# Charge, shape and backbone on a catalase surface

How can a small protein grip a surface where acidic and basic side chains sit close together, beside aromatic rings and exposed backbone? A charge that attracts one neighbour may repel the next, and polar groups give up water when buried. That is the problem facing this 78-residue minibinder, whose target is an Actinoplanes catalase, possibly just one domain of it. All structures and outcomes here come from a model's predictions rather than from experiments.

Target sequence: MITCVVHYTIDPSKIEAFERFAREWMRLVTAHGGIHHGYFLPAEGASDKAEALFSFESMAAYERYRTLFGVDAEFVAADRIREESGCVLRYDRTFMRPLLPNG

Starting binder: MKLSKKERRKLFVKKANKIIKLYLKYGVDGKDYILKKLYAALKKGGAPTKEDVNILYNAEAEANTLELRKEVRKILEE

Modelled complex:
Amino acid sequence: MITCVVHYTIDPSKIEAFERFAREWMRLVTAHGGIHHGYFLPAEGASDKAEALFSFESMAAYERYRTLFGVDAEFVAADRIREESGCVLRYDRTFMRPLLPNG
Amino acid sequence: MKLSKKERRKLFVKKANKIIKLYLKYGVDGKDYILKKLYAALKKGGAPTKEDVNILYNAEAEANTLELRKEVRKILEE
Repeated sequence: MITCVVHYTIDPSKIEAFERFAREWMRLVTAHGGIHHGYFLPAEGASDKAEALFSFESMAAYERYRTLFGVDAEFVAADRIREESGCVLRYDRTFMRPLLPNG
Repeated sequence: MKLSKKERRKLFVKKANKIIKLYLKYGVDGKDYILKKLYAALKKGGAPTKEDVNILYNAEAEANTLELRKEVRKILEE
């Protein structure tokens, strides 16, 4: 199992659009064989940082999932929320081995 | 079906090369997932398959800054 950690820099004035994007993306990850651990939004401290964590069986499974970006109609629709609002200024990914409380 | 196979290849090569130059301008690592796919599609030759064209759309979605994303979108809309 591999965990993808997405490190977002967002526009805080567009947090509501980011939340709408995140809800759709969590649904899509789950629908495509991933386990989404949630989005983590600003509370105290920096107002422009967010994290998302989700896991796939392998890097190969993740790579099949990422071929859908900009192509699959549901991913396009969800990504349109991000694109039209400009809520995500930049992001990057870190792939990590999970060490979870139940395993 | 407006374009011939030859015209589709020419357009694909033009857009792919523009996106590669743009990614490199933004400091994207040469081993990047999208760059590797674009290089492979260009090397394969011939009329682009649906999967090859999808790489262009992947490139827009995979752009990791708003600025890069907007520029890739502009190339795709040419």

Every replacement is in the binder. Each mutant is made from, and compared with, the reference: the best design up to that point.

## The third and fourth helices

How would binding to the target shift if the binder took on p.Glu60His?

Prediction: It would probably strengthen. Glu60, in the binder's third helix, sits near the like charge of target Glu83. Histidine hydrogen-bonds to that acid instead, apparently turning repulsion into attraction. This mutant becomes the reference.

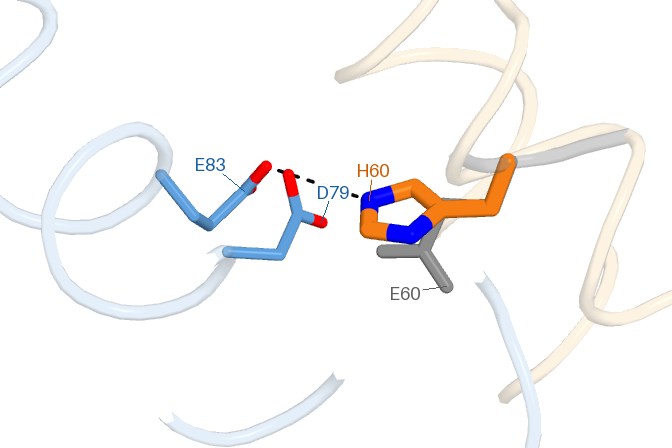
The p.Glu60His replacement beside target Asp79 and Glu83, with the old side chain gray, the new one orange and target residues blue. The close-ups each come from a single predicted structure, whose polar contacts are dashed; the text goes by what most predictions agree on, which may be fewer bonds.

What is p.Asn58Glu likely to do to binding?

Prediction: Likely diminish it greatly. Binder Asn58 hydrogen-bonds to the backbone of target Thr67 and Gly70, whereas glutamate only grazes this region. Its extra length and lack of a hydrogen-bond donor may both matter.

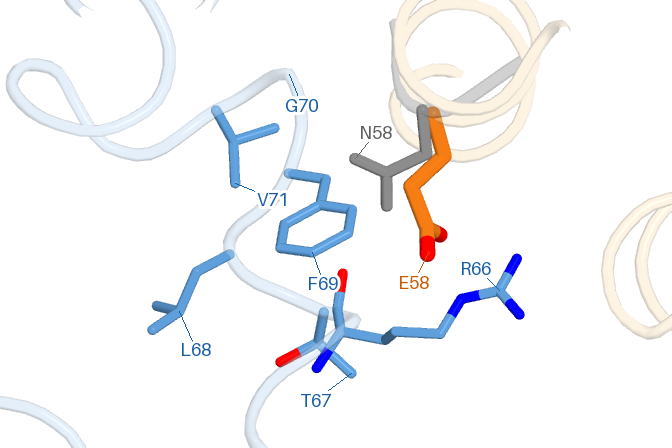
The p.Asn58Glu replacement with target Arg66 through Val71.

Does p.Arg73Thr damage binding?

Prediction: It does, severely. Arg73, in the binder's fourth helix, forms a salt bridge with target Glu83. Threonine still hydrogen-bonds there, but a short, neutral group seems a poor substitute for a long, positive one.

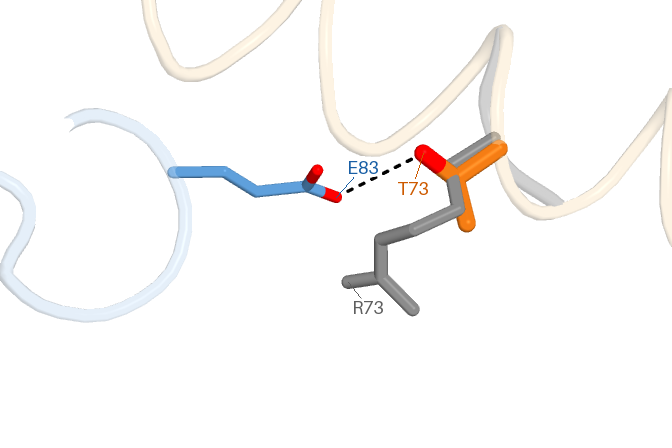
The p.Arg73Thr replacement with target Glu83.

How would binding shift with p.Tyr57Ile and p.Ala63Phe together?

Prediction: It would likely weaken sharply. Isoleucine rests on target Gly70 as tyrosine does, and Phe63, in the binder's loop, gains a backbone hydrogen bond to target Tyr91. However, binder Tyr33 loses its packing on target Arg66, and binder Glu62 on target Phe69. This mutant cannot separate the two replacements.

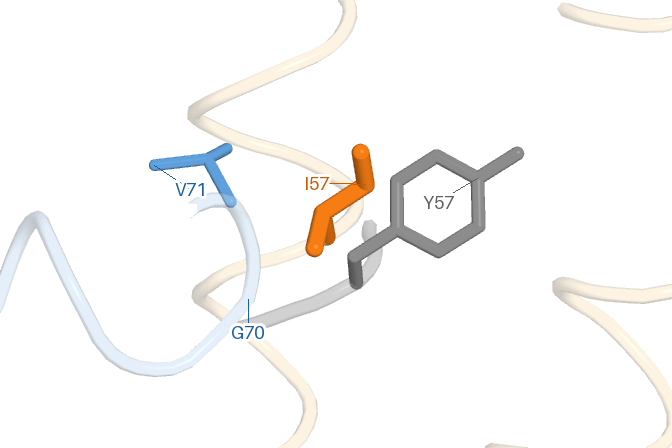
The p.Tyr57Ile replacement with target Gly70 and Val71.

## Around target Phe69 and the charged patches

What is p.Glu62Met likely to do to binding?

Prediction: Likely very little, so the reference stands. Glu62, ending the binder's third helix, forms salt bridges with target Arg66 and Arg93, lies against Phe69 and bonds through its backbone to Tyr91. Methionine gives up the salt bridges but keeps the rest and packs on Arg66, which may compensate.

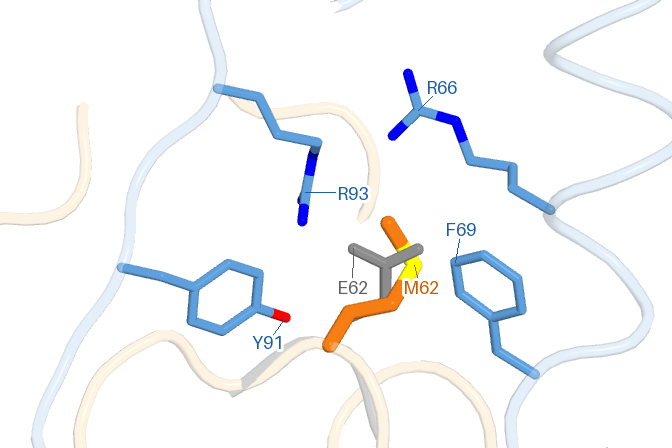
The p.Glu62Met replacement with target Arg66, Phe69, Tyr91 and Arg93.

Do p.Ala61Leu and p.Arg69Asn together damage binding?

Prediction: They do; binding suffers badly, and the model cannot place the binder reliably. In the reference, binder Ala61 nestles against target Phe69, while binder Arg69 pairs with target Asp79 and Glu83. Added bulk, lost charge or both could be responsible.

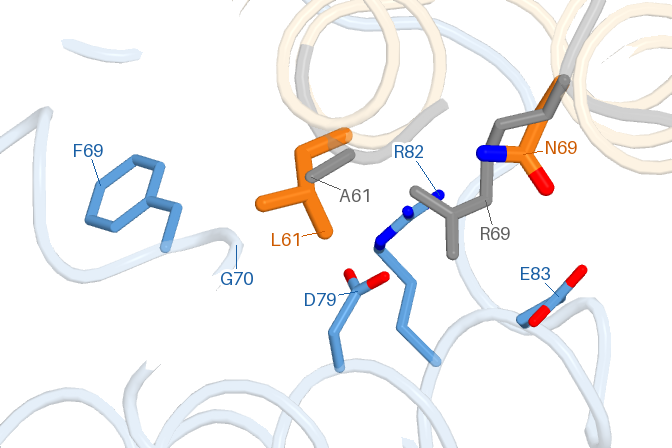
The p.Ala61Leu and p.Arg69Asn replacements with target Phe69, Gly70, Asp79, Arg82 and Glu83.

How would binding shift with p.Arg73Pro?

Prediction: It would likely weaken greatly, with no dependable bound arrangement. Like threonine, proline removes the charge that pairs with target Glu83, and it may also distort the binder's fourth helix.

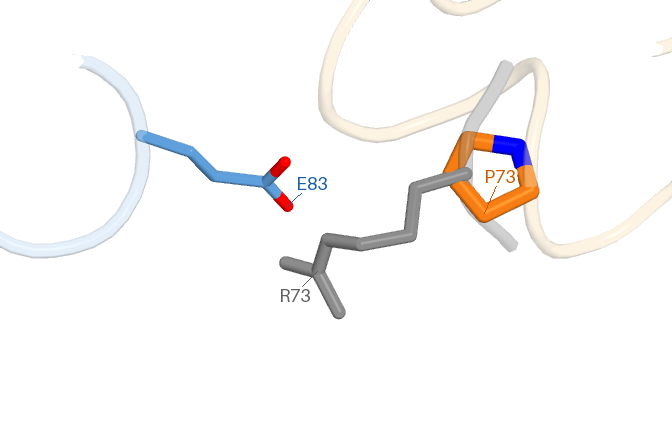
The p.Arg73Pro replacement with target Glu83.

What is p.Ala61Val likely to do to binding?

Prediction: Likely diminish it drastically, leaving the binder's placement uncertain. Binder Ala61 touches target Phe69 while its backbone hydrogen-bonds to target Arg82. That close approach seems to leave no room for valine, a reading consistent with the earlier leucine mutant.

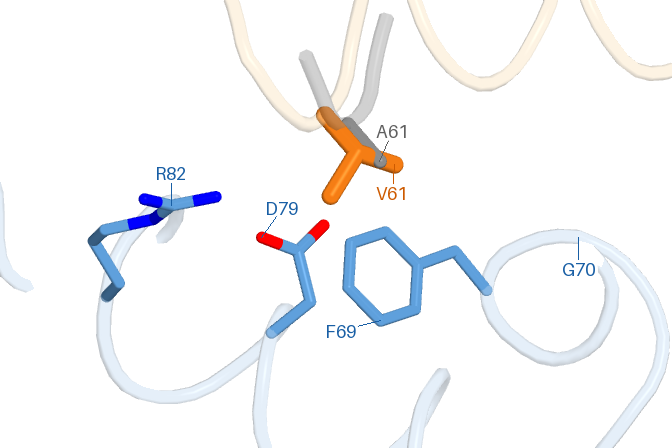
The p.Ala61Val replacement with target Phe69, Gly70, Asp79 and Arg82.

Does p.Glu62Asn damage binding?

Prediction: It does; binding suffers. The salt bridges to target Arg66 and Arg93 become hydrogen bonds, and binder His60 loses its bond to target Glu83. Since neutral methionine is tolerated, shorter reach may explain more than lost charge does.

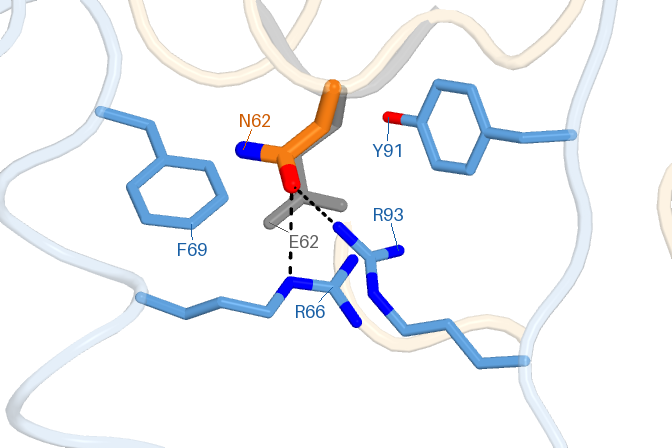
The p.Glu62Asn replacement with target Arg66, Phe69, Tyr91 and Arg93.

## The binder's loop and its neighbours

How would binding shift with p.Glu51Lys and p.Leu66Gln together?

Prediction: It would probably strengthen. Binder position 51, in the third helix, makes no lasting target contact with either residue. Leu66, starting the binder's fourth helix, packs on target Gly86 and Leu89. Glutamine keeps its backbone pairing with Leu89 and adds a hydrogen bond to the Gly86 backbone. That bond may help, but so may the charge reversal at 51. Both replacements enter the reference.

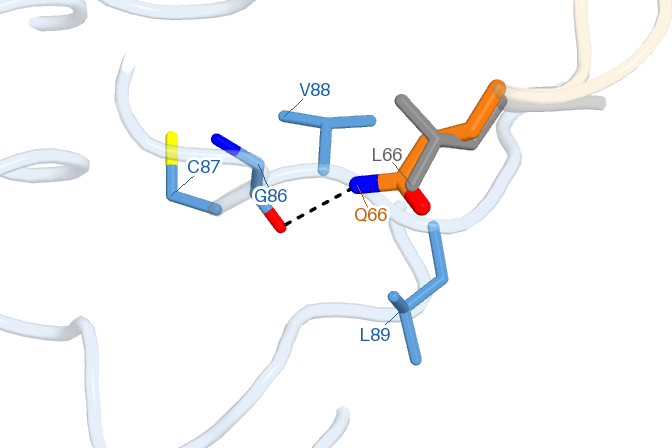
The p.Leu66Gln replacement with target Gly86 through Leu89.

What are p.Tyr33Gln and p.Ala63Lys together likely to do to binding?

Prediction: Likely diminish it greatly; no trustworthy complex emerges. In the reference, Tyr33 in the binder's second helix leans on target Arg66, and binder Ala63 just brushes target Arg82 and Tyr91. Losing the ring or placing lysine near an arginine could each hurt.

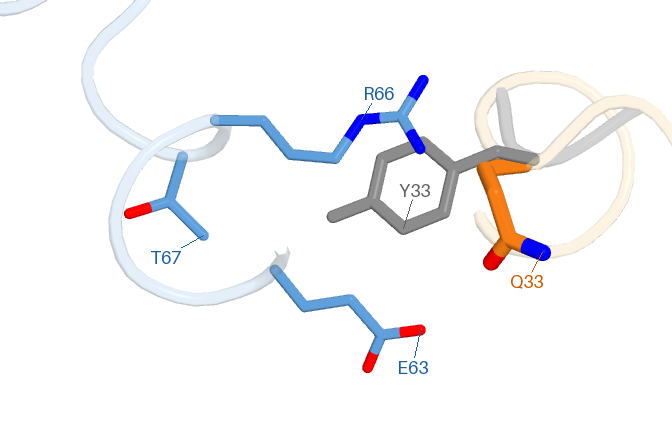
The p.Tyr33Gln replacement, with the mutant overlaid on the reference's pose, beside target Glu63, Arg66 and Thr67.

Does p.Arg69Lys damage binding?

Prediction: It doesn't; binding improves. Binder Arg69 bridges target Asp79 and Glu83 near the like charge of target Arg82. Lysine keeps only the Asp79 salt bridge, but packs on both Arg82 and Glu83, while binder Gln66 moves its hydrogen bond to the Glu83 backbone. The slimmer positive group may fit this mixed patch better. This mutant becomes the reference.

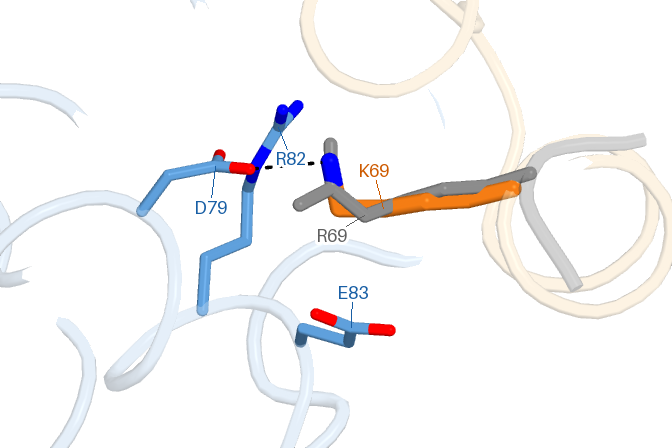
The p.Arg69Lys replacement with target Asp79, Arg82 and Glu83.

How would binding shift with p.Ala63Pro?

Prediction: It would likely weaken sharply, with no credible docking. Binder Ala63 hardly contacts the target, but its neighbours Glu62 and Asn64 both bond through their backbones to target Tyr91. Proline may force this loop out of shape.

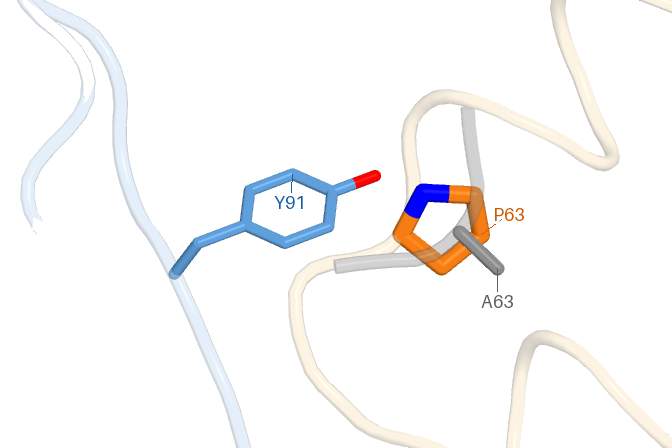
The p.Ala63Pro replacement with target Tyr91.

What are p.His60Arg and p.Gln66Ile together likely to do to binding?

Prediction: Likely diminish it greatly. Binder Arg60 gains a salt bridge with target Glu83, while Ile66 trades glutamine's hydrogen bond for packing on target Gly86. Binder Ala61 and Glu62 lose their backbone bonds to target Arg82 and Tyr91, suggesting a disturbed fit that cannot be pinned on either replacement.

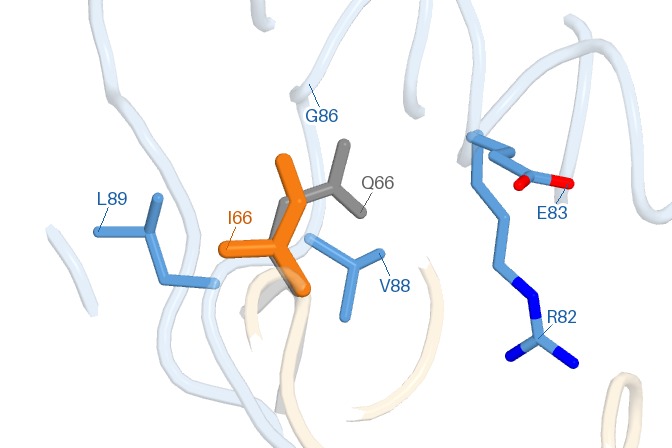
The p.Gln66Ile replacement with target Arg82, Glu83, Gly86, Val88 and Leu89.

## Along the target's helices and strand

Does p.Glu62Ile damage binding?

Prediction: It does; binding suffers. Isoleucine retains the contacts with target Phe69 and Tyr91 but loses both salt bridges, without methionine's packing on target Arg66. A long, unbranched side chain appears to suit this position best.

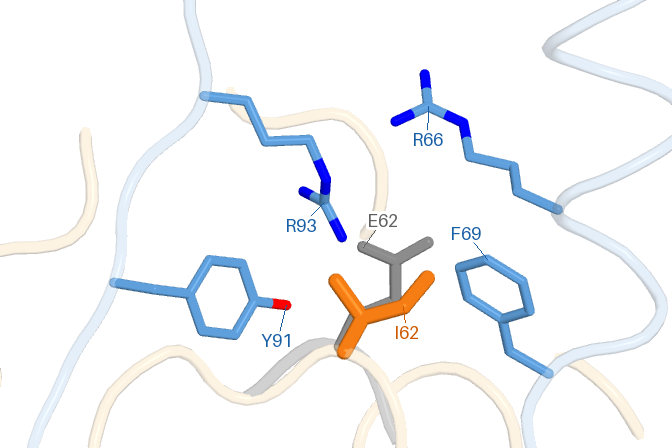
The p.Glu62Ile replacement with target Arg66, Phe69, Tyr91 and Arg93.

How would binding shift with p.Tyr33Gln alone?

Prediction: It would likely weaken. Glutamine touches target Glu63 instead of Arg66, probably giving up a favorable contact between ring and arginine. The loss is smaller than when p.Ala63Lys accompanies it, suggesting that lysine adds harm, although the references differ.

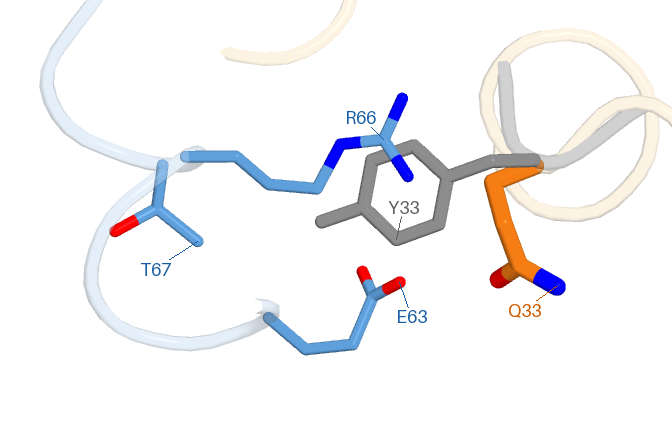
The p.Tyr33Gln replacement with target Glu63, Arg66 and Thr67.

What is p.Asn64Leu likely to do to binding?

Prediction: Likely diminish it. Both residues, in the binder's loop, pack on target Tyr91 and pair with its backbone. Binder Lys69 stops packing on target Arg82, but the contacts offer no clear explanation.

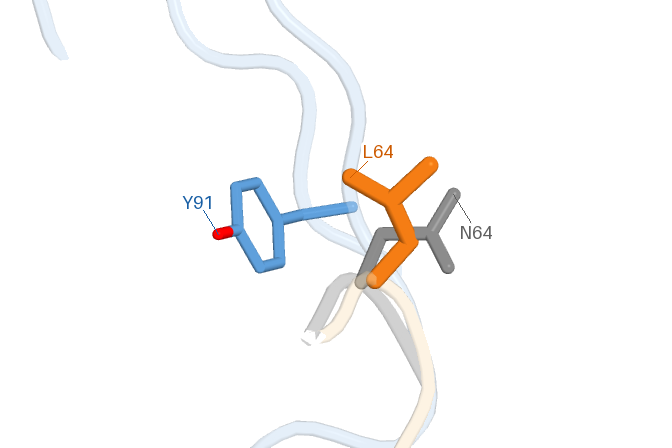
The p.Asn64Leu replacement with target Tyr91.

Does p.Gln66Glu damage binding?

Prediction: It doesn't; binding is about stable, and the reference stays. Glutamate keeps the backbone pairing with target Leu89 but loses the hydrogen bond to the backbone of target Glu83. That bond seems dispensable, or is offset as binder Ala63 gains a backbone bond to target Arg82.

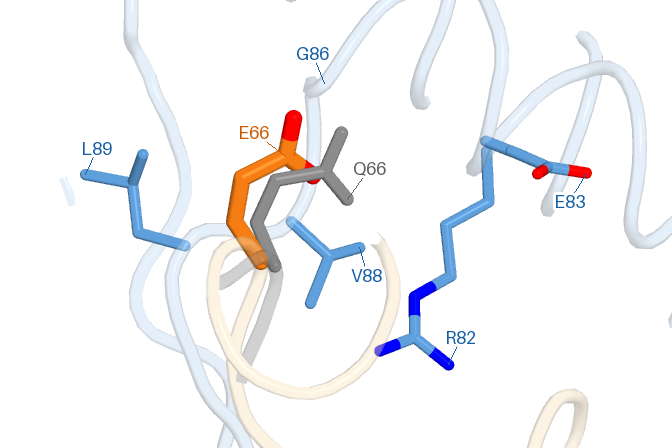
The p.Gln66Glu replacement with target Arg82, Glu83, Gly86, Val88 and Leu89.

How would binding shift with p.Tyr57Val?

Prediction: It would likely weaken greatly. Valine still meets target Gly70, but binder Asn58 loses its bond to the backbone of target Phe69. A broad ring may cover glycine's exposed backbone better than a small, branched group can, which also fits the earlier isoleucine mutant.

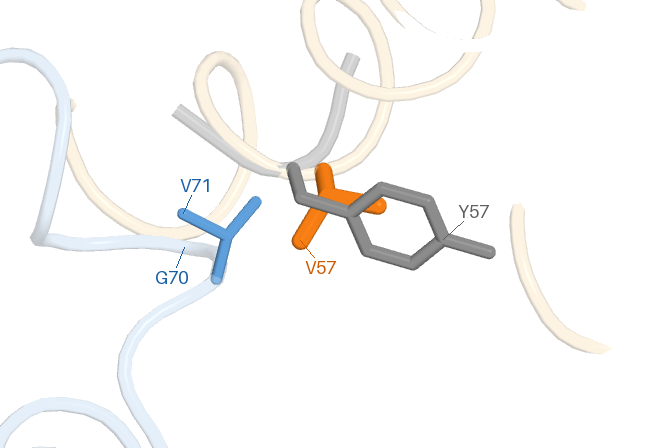
The p.Tyr57Val replacement with target Gly70 and Val71.

## The whole interface

The best design overall carries p.Glu51Lys, p.Glu60His, p.Leu66Gln and p.Arg69Lys. It is predicted to bind far better than the starting binder, with a confidently modelled interface.

Final binder: MKLSKKERRKLFVKKANKIIKLYLKYGVDGKDYILKKLYAALKKGGAPTKKDVNILYNAHAEANTQELKKEVRKILEE

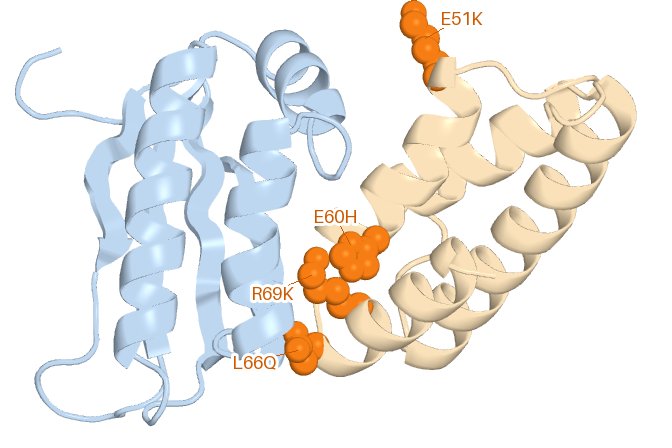
The final complex, with the target pale blue, the binder pale orange and side chains that differ from the start as orange spheres.

What does this target want? Facing its acidic Asp79 and Glu83, the predictions favor binder His60, Lys69 and Arg73. Near target Arg66 and Arg93, they favor a long, unbranched residue at binder position 62, glutamate or methionine, plus the ring of binder Tyr33.

Along target Thr67 to Gly70, they favor the binder's aromatic Tyr57, hydrogen-bonding Asn58 and small Ala61. Against the target's strand, they favor binder Ala63, Asn64 and glutamine or glutamate at 66, with backbone pairing to target Leu89 and Tyr91. Binder Lys51 comes along with Gln66, its own contribution unknown.

The predictions discourage acids at binder positions 58 and 60, extra bulk at 61, shorter or branched residues at 62, leucine at 64, proline at 63 or 73, and giving up either of those tyrosine rings or the positive charge at 73.